Side-chain replacements in a minibinder against a HicB-like antitoxin

The target is the HicB-like antitoxin of toxin-antitoxin system domain-containing protein.

Target sequence: MKKHYKTLFEPQDEGGYTVTVPSLPGCISEGDSFDEALANIKEAIALYIESLKADGLPAPEENHLFLEIETYIEETTGA

Starting binder sequence: SKQELIKRIDAFLDFIKALLSQKLSKEVRKQLYKFLNILAIIKYKLERIPASDKAAIEKYRNNFKPQKKGTKEFIEDNVIPELNQ

Structure prediction before any mutation:
Amino acid sequence: MKKHYKTLFEPQDEGGYTVTVPSLPGCISEGDSFDEALANIKEAIALYIESLKADGLPAPEENHLFLEIETYIEETTGA
Amino acid sequence: SKQELIKRIDAFLDFIKALLSQKLSKEVRKQLYKFLNILAIIKYKLERIPASDKAAIEKYRNNFKPQKKGTKEFIEDNVIPELNQ
Repeated sequence: MKKHYKTLFEPQDEGGYTVTVPSLPGCISEGDSFDEALANIKEAIALYIESLKADGLPAPEENHLFLEIETYIEETTGA
Repeated sequence: SKQELIKRIDAFLDFIKALLSQKLSKEVRKQLYKFLNILAIIKYKLERIPASDKAAIEKYRNNFKPQKKGTKEFIEDNVIPELNQ
């Protein structure tokens, strides 16, 4: 069954990504590339959900609202 | 108690995260992330039961104890040597 999860990819200073899943507390992975990090977080999500199902616990629902907003920021005048 | 067990799990999670802030090989880092995920799942399950459910609390304590022991053994055997390089 296809399921959707919002993920946060945080670039690492030395390259690659750390990935977290807001709807699954503590679900985390990393990879040396976007594709590796994506594959790794998919595996972590699957294991997280399978473990909850094994104990008869419901999977969390994605209830987060992610909004892009516009506001004004006072700029520092440079040279 | 439920809250004491959660506190112990959180302390161990913080310890593993601190190790990941250090320079470690790719294979060691991958295994440490797997341990983080396993422990986070135990904590999540524990948070979802009532504090009065002593049997469920003991079940998750019995999941946590051997997981902590195995993770500590991995750290001693694989992580500490890399940090001493």

All structures and binding effects described here are computed predictions, and none has been measured.

The first variant makes the replacement Arg29Phe in the binder's second helix, where the arginine lies against target Glu30 and forms a salt bridge with it. It ranks far worse than the starting design. No reliable bound arrangement emerges, plausibly because a phenyl ring offers the glutamate neither a positive charge nor a hydrogen bond.

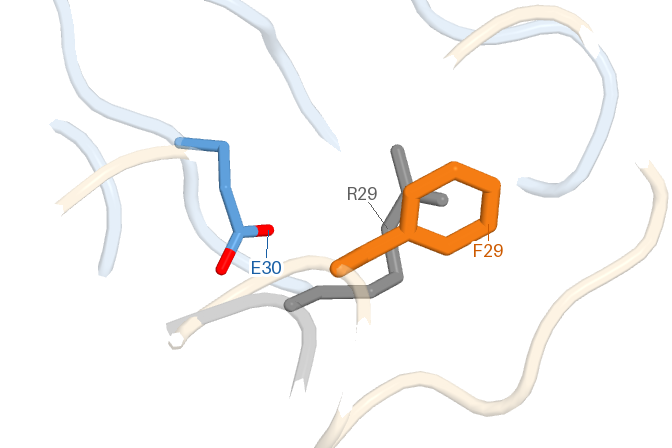
Arg29Phe beside target Glu30, with the old side chain in gray, the new one in orange and the target in blue. In every panel, a dashed line is a polar contact in that particular model; some don't hold up in repeat predictions, and the text doesn't count them.

Tyr33Phe, one helical turn along, removes the hydroxyl from a tyrosine that touches target Ile28 and Glu30 and hydrogen-bonds to the latter. Predicted affinity is essentially unchanged, and the starting design remains the running best. The phenylalanine rests along target strand residues Ile28, Ser29 and Glu30, suggesting that the ring matters more than the hydrogen bond.

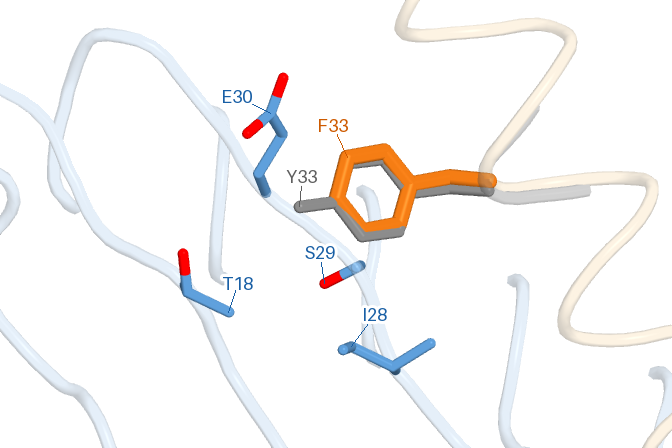
Tyr33Phe with target Thr18, Ile28, Ser29 and Glu30.

Arg29Asn exchanges the binder's salt-bridge partner for target Glu30 for a short, neutral amide. This is expected to reduce affinity sharply, and the binder cannot be placed with confidence. Since both an aromatic and a polar replacement fare badly, the position probably depends on arginine's charge, its reach or both.

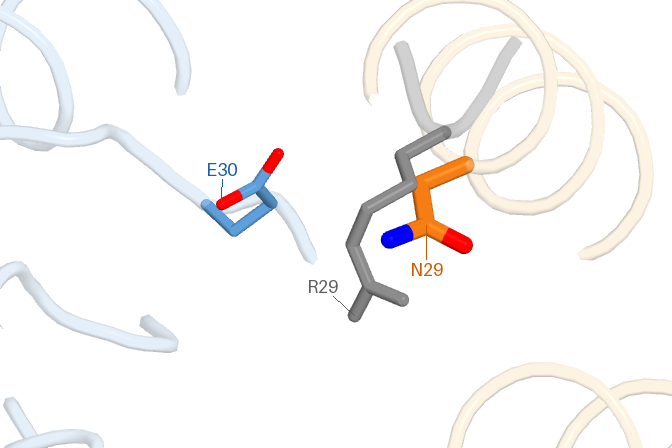
Arg29Asn beside target Glu30.

Leu36Asn/Asn37Gly/Ala40Gly/Lys45Glu alters the contact face of the second helix. Binder Leu36 touches target Ile28, Asn37 hydrogen-bonds to that residue's backbone, and Ala40 sits against target Gly26. Binder Lys45 lies among target Ser51, Leu52, Asp55 and Leu57, hydrogen-bonding to the serine and forming a salt bridge with the aspartate. The variant ranks far worse, with no dependable model of the complex. Glutamate may repel target Asp55 and the glycines may loosen the helix, but these effects cannot be separated.

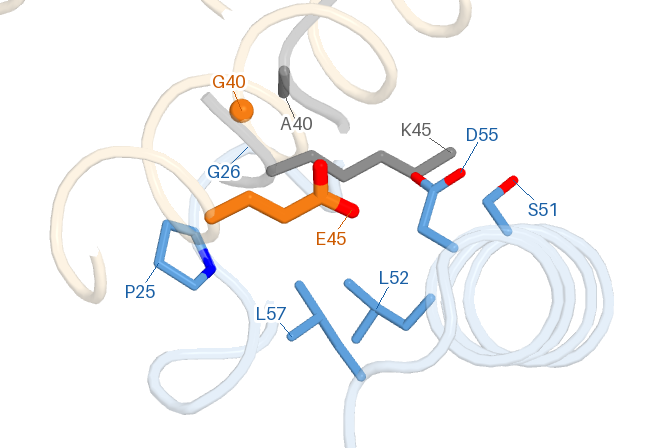
Lys45Glu and Ala40Gly with target Pro25, Gly26, Ser51, Leu52, Asp55 and Leu57.

Arg29Gln/Tyr33Phe/Lys45Arg/Lys59Arg changes the binder residues facing target Glu30, along with the lysines that pair with target Asp55, Lys59 reaching it from the third helix. A large reduction in affinity is expected, and the binding geometry is uncertain. Losing the charge at binder position 29 would fit the earlier results, although the bulkier arginine tips could also fit poorly around the aspartate.

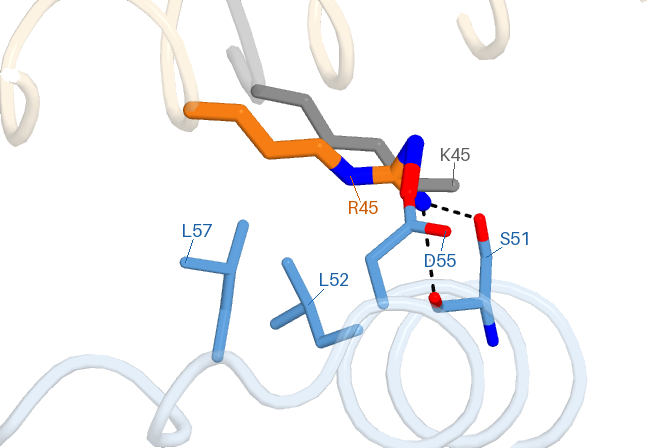
Lys45Arg with target Ser51, Leu52, Asp55 and Leu57.

Phe12Gln/Tyr33Phe/Lys65Glu/Lys69Arg combines removal of the hydroxyl that bonds to target Glu30 with replacements in the first and third helices, at positions with no persistent target contact. It ranks better and becomes the running best, so all four replacements carry forward. Binder Phe33 again covers target Ile28, Ser29 and Glu30, while the other new residues stay off the interface. Tyr33Phe alone is neutral, so the gain presumably involves the others, but the contacts do not explain it.

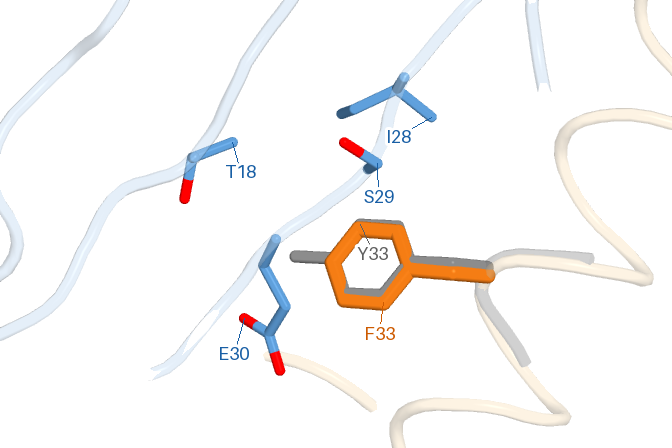
Tyr33Phe, one of this variant's replacements, with target Thr18, Ile28, Ser29 and Glu30.

Lys17Arg replaces a first-helix lysine that has no regular partner on the target. The variant ranks level with the running best and is not kept. The arginine preserves the charge and likewise makes no lasting contact.

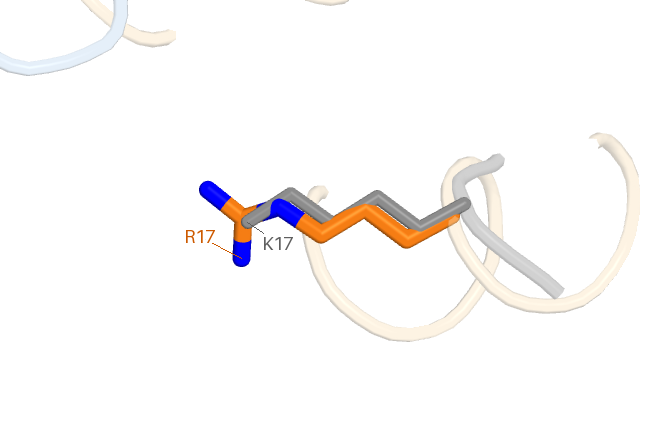
Lys17Arg, with no target residue near enough to draw.

Leu83Ile changes the branching of a side chain near the end of the third helix, away from the interface. Expected affinity hardly moves, and leucine stays. Isoleucine is similarly hydrophobic and does not engage the target either.

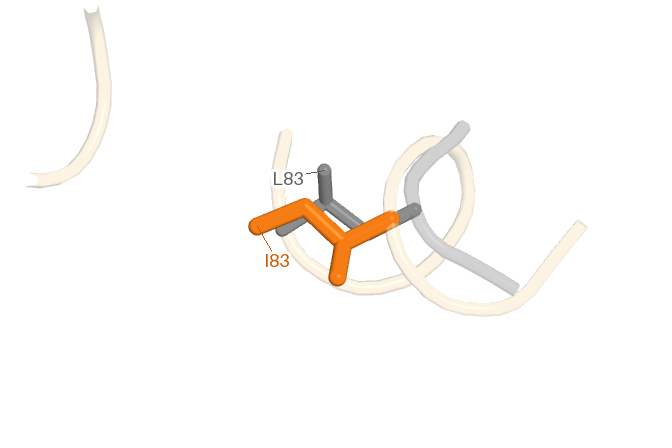
Leu83Ile, with no target residue in drawing range.

Lys26Arg/Phe33Leu/Ala40Gly/Lys59Leu spans the interface. Binder Lys26 forms salt bridges with target Asp32 and Glu36, Phe33 covers the target strand, Ala40 meets target Gly26, and Lys59 pairs with target Asp55. The combination ranks far worse and yields no trustworthy bound structure. Loss of the ring, the alanine methyl group or the charge at position 59 could each contribute.

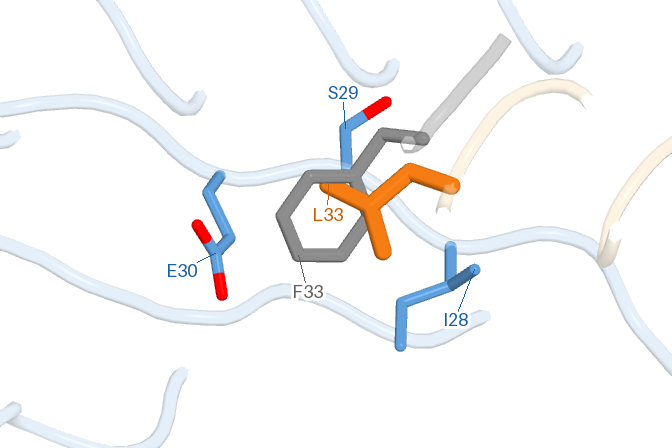
Phe33Leu with target Ile28, Ser29 and Glu30.

Lys34Tyr puts an aromatic ring in the second helix, in place of a lysine with no sustained target contact. It is expected to enhance affinity and joins the running best. The tyrosine lies against Leu47 on a target helix, and binder Ile38 and Ile41 now touch that leucine too. The likely benefit is a broader hydrophobic patch that shields the leucine from water.

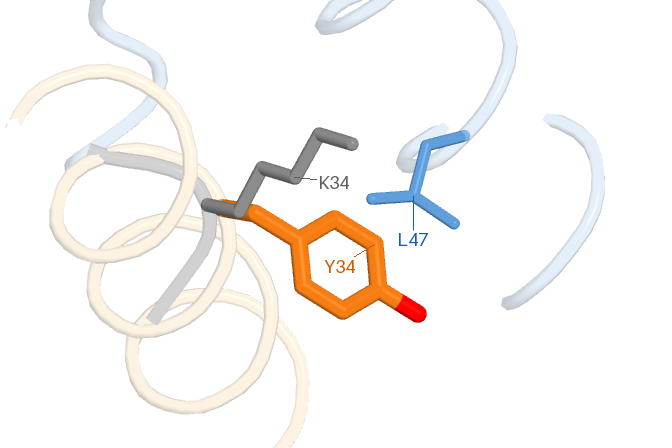
Lys34Tyr beside target Leu47.

Lys26Asn/Phe33Leu/Ala40Gly/Lys59Met removes charges that pair with target Asp32, Glu36 and Asp55, and trims the side chains lying on the target strand and Gly26. Against the new running best, it ranks far worse. The binder's placement is unresolved, perhaps because charge pairing and close packing are weakened together.

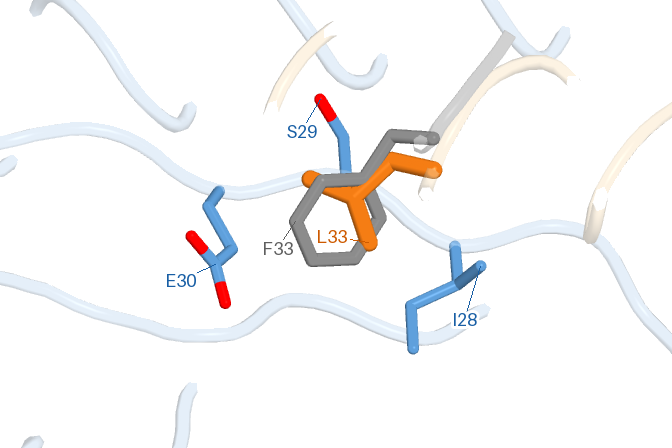
Phe33Leu shown against target strand residues Ile28, Ser29 and Glu30.

Gly70Lys adds a side chain at a third-helix position outside the interface. The ranking is about the same, so glycine is retained. Lysine generally suits a helix better, but it finds no stable target partner here.

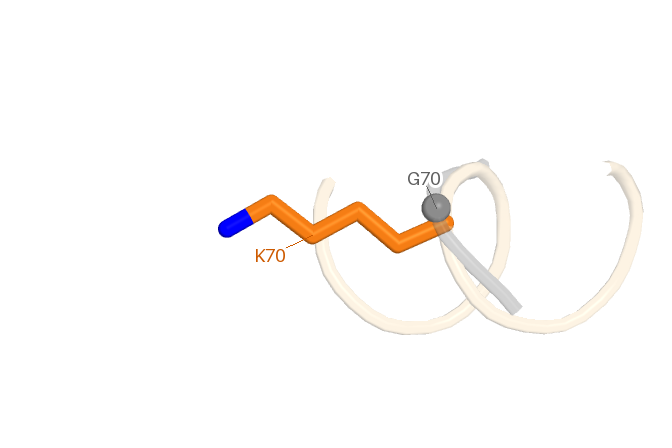
Gly70Lys, with no target residue close enough to show.

Asn37Ser shortens the binder residue that hydrogen-bonds to the backbone of target Ile28. This single replacement is expected to reduce affinity greatly. Serine only grazes target Ile28, Ala44 and Leu47, and the hydrogen bond is gone. It is probably too short to reach the strand, which may leave a backbone polar group covered but unpaired.

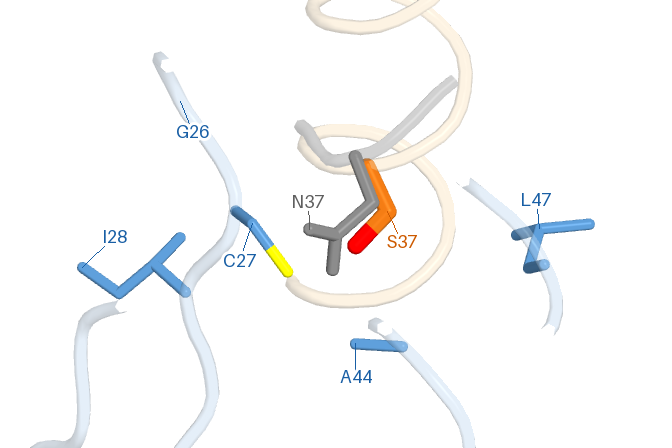
Asn37Ser with target Gly26, Cys27, Ile28, Ala44 and Leu47.

Ser1Gly changes the binder's first residue, which has no consistent contact with the target. Predicted affinity stays much as it is, and the replacement is not adopted. Glycine is equally uninvolved, as seems reasonable for a distant chain end.

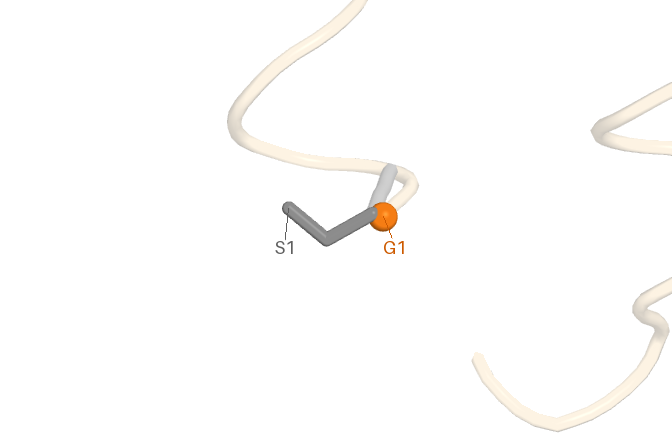
Ser1Gly, with no target residue nearby to draw.

Leu13Lys introduces a charge in the first helix, where the leucine does not engage the target. The variant roughly ties with the running best and is set aside. The lysine also stays clear of the target, and the position appears to tolerate either residue.

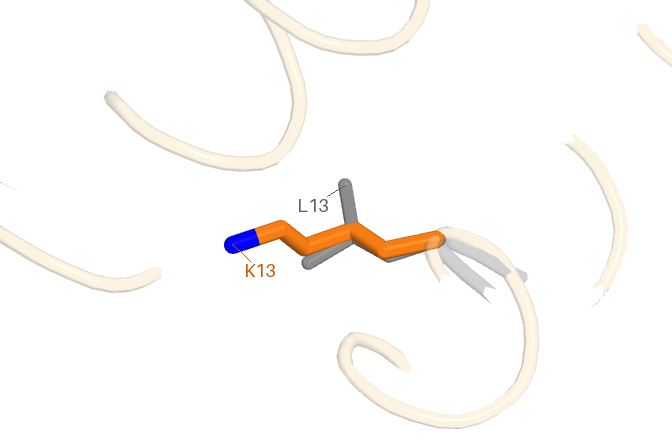
Leu13Lys, with the target too distant to be drawn.

Tyr34Ala/Leu36Ile/Asn37Asp/Lys45Pro changes the binder residues that meet, respectively, target Leu47, Ile28, the Ile28 backbone and the patch around Ser51 and Asp55. It ranks far worse, and no credible complex is obtained. Proline may distort the helix, aspartate lacks asparagine's side-chain hydrogen-bond donor, and alanine offers little cover for target Leu47, though none can be singled out.

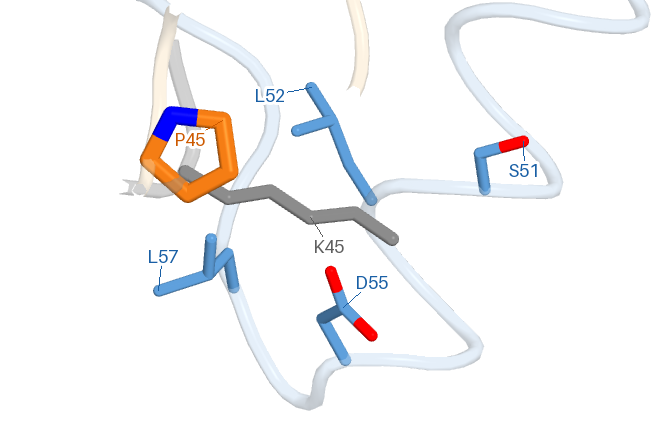
Lys45Pro with target Ser51, Leu52, Asp55 and Leu57.

Lys30Leu/Phe33Leu/Ala40Asp/Lys59Gln replaces a binder lysine that only brushes target Asn40, together with the ring on the target strand, the alanine against target Gly26 and a lysine paired with target Asp55. The set is expected to reduce affinity severely. Its binding mode is uncertain, but forcing a carboxylate into the alanine's close contact could add to the cost of losing the ring and the salt bridge.

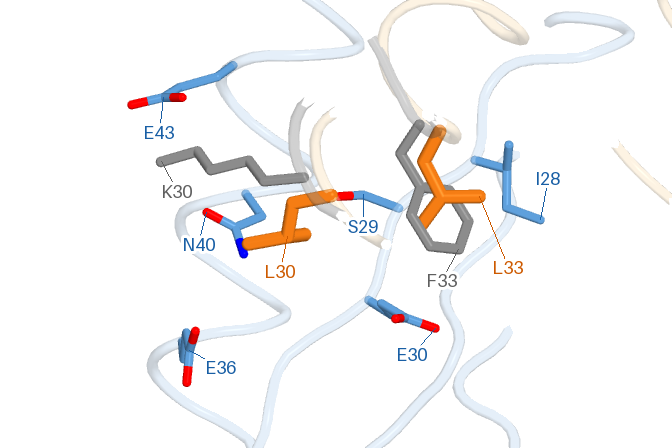
Phe33Leu and Lys30Leu with target Ile28, Ser29, Glu30, Glu36, Asn40 and Glu43.

Tyr34Arg/Tyr44Asp/Lys45Arg/Arg48Tyr lies wholly in the second helix. Binder Tyr34 covers target Leu47, and Tyr44 nestles among target Pro25, Tyr48, Leu52 and Pro60. Binder Lys45 bonds to target Ser51 and Asp55, whereas Arg48 has no regular partner. The ranking is far worse, with no well-defined bound position. Placing charges against largely nonpolar target surfaces is a likely cause, although Lys45Arg may also contribute.

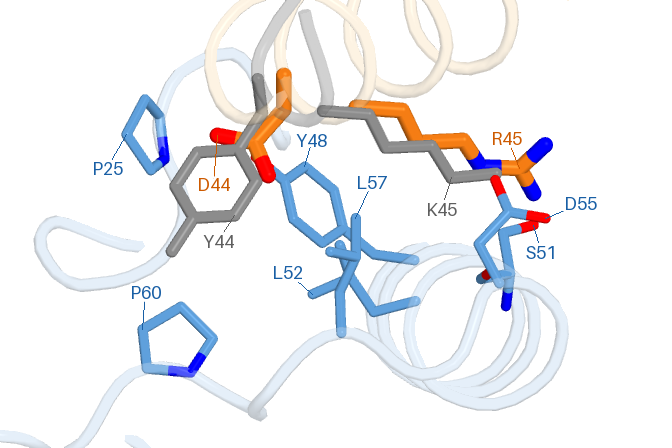
Lys45Arg and Tyr44Asp with target Pro25, Tyr48, Ser51, Leu52, Asp55, Leu57 and Pro60.

Phe33Trp/Ile41Leu/Tyr44Phe/Arg48Gly enlarges the ring on the target strand and reshapes the residue touching target Leu47, Tyr48 and Ser51. It also removes the hydroxyl from the ring beside the target prolines, and the side chain from noncontacting binder Arg48. This variant ranks far worse. Binder Trp33 hydrogen-bonds to target Glu30 and Lys30 gains a salt bridge with target Glu43, but packing is lost. Trp33 no longer touches target Ser29, Leu41 trades target Leu47 and Ser51 for Leu52, and Phe44 loses target Tyr48. Binder Leu36 and Ile38 also come away from target Ile28 and Leu47, respectively. The new polar contacts apparently cannot offset the poorer fit, and glycine may weaken the helix as well.

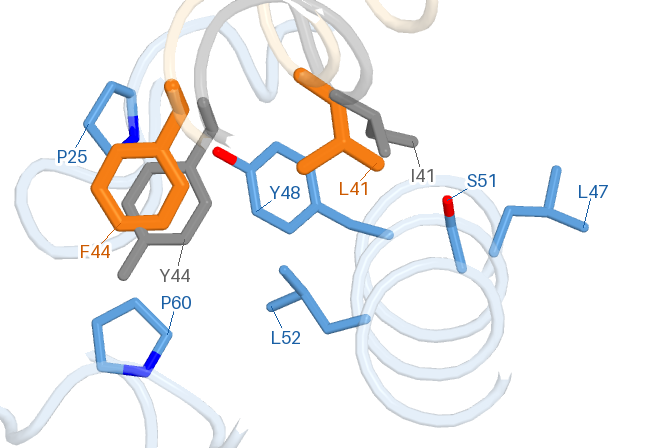
Tyr44Phe and Ile41Leu with target Pro25, Leu47, Tyr48, Ser51, Leu52 and Pro60.

The best design overall carries Phe12Gln/Tyr33Phe/Lys34Tyr/Lys65Glu/Lys69Arg. It ranks better than the starting design, and its interface is predicted with confidence.

Final binder sequence: SKQELIKRIDAQLDFIKALLSQKLSKEVRKQLFYFLNILAIIKYKLERIPASDKAAIEKYRNNFEPQKRGTKEFIEDNVIPELNQ

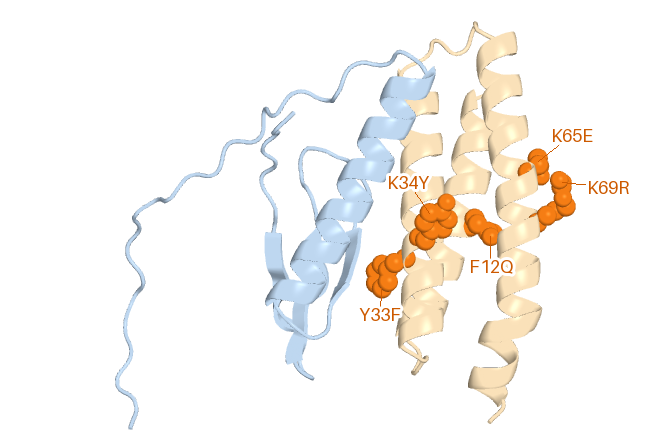
The final complex, with the target in pale blue, the binder in pale orange and the side chains that differ from the start as orange spheres.

The predictions favor a binder whose second helix presents a hydrophobic middle with positive charges toward both ends. Single replacements give the clearest support for Arg29 opposite target Glu30, Asn37 at the backbone of target Ile28, and Tyr34 on target Leu47, where binder Ile38 and Ile41 join it. At binder position 33, phenylalanine and tyrosine serve about equally against the target strand.

The other preferences rest on modelled contacts and combined replacements, so they are less certain. They favor keeping binder Leu36 on target Ile28, the small Ala40 against target Gly26, and the aromatic Tyr44 among target Pro25, Tyr48, Leu52 and Pro60. They also favor binder Lys26 near target Asp32 and Glu36, and binder Lys45, Lys59 and the untested Tyr60 around target Asp55. Away from the interface, binder positions 1, 13, 17, 70 and 83 each tolerate the replacement tried.

The predictions argue most directly against neutralizing binder Arg29 or shortening Asn37. More tentatively, they disfavor leucine at position 33, glycine or proline in the contact helix, charges facing the target's nonpolar patches, and polar contacts gained at the expense of close packing.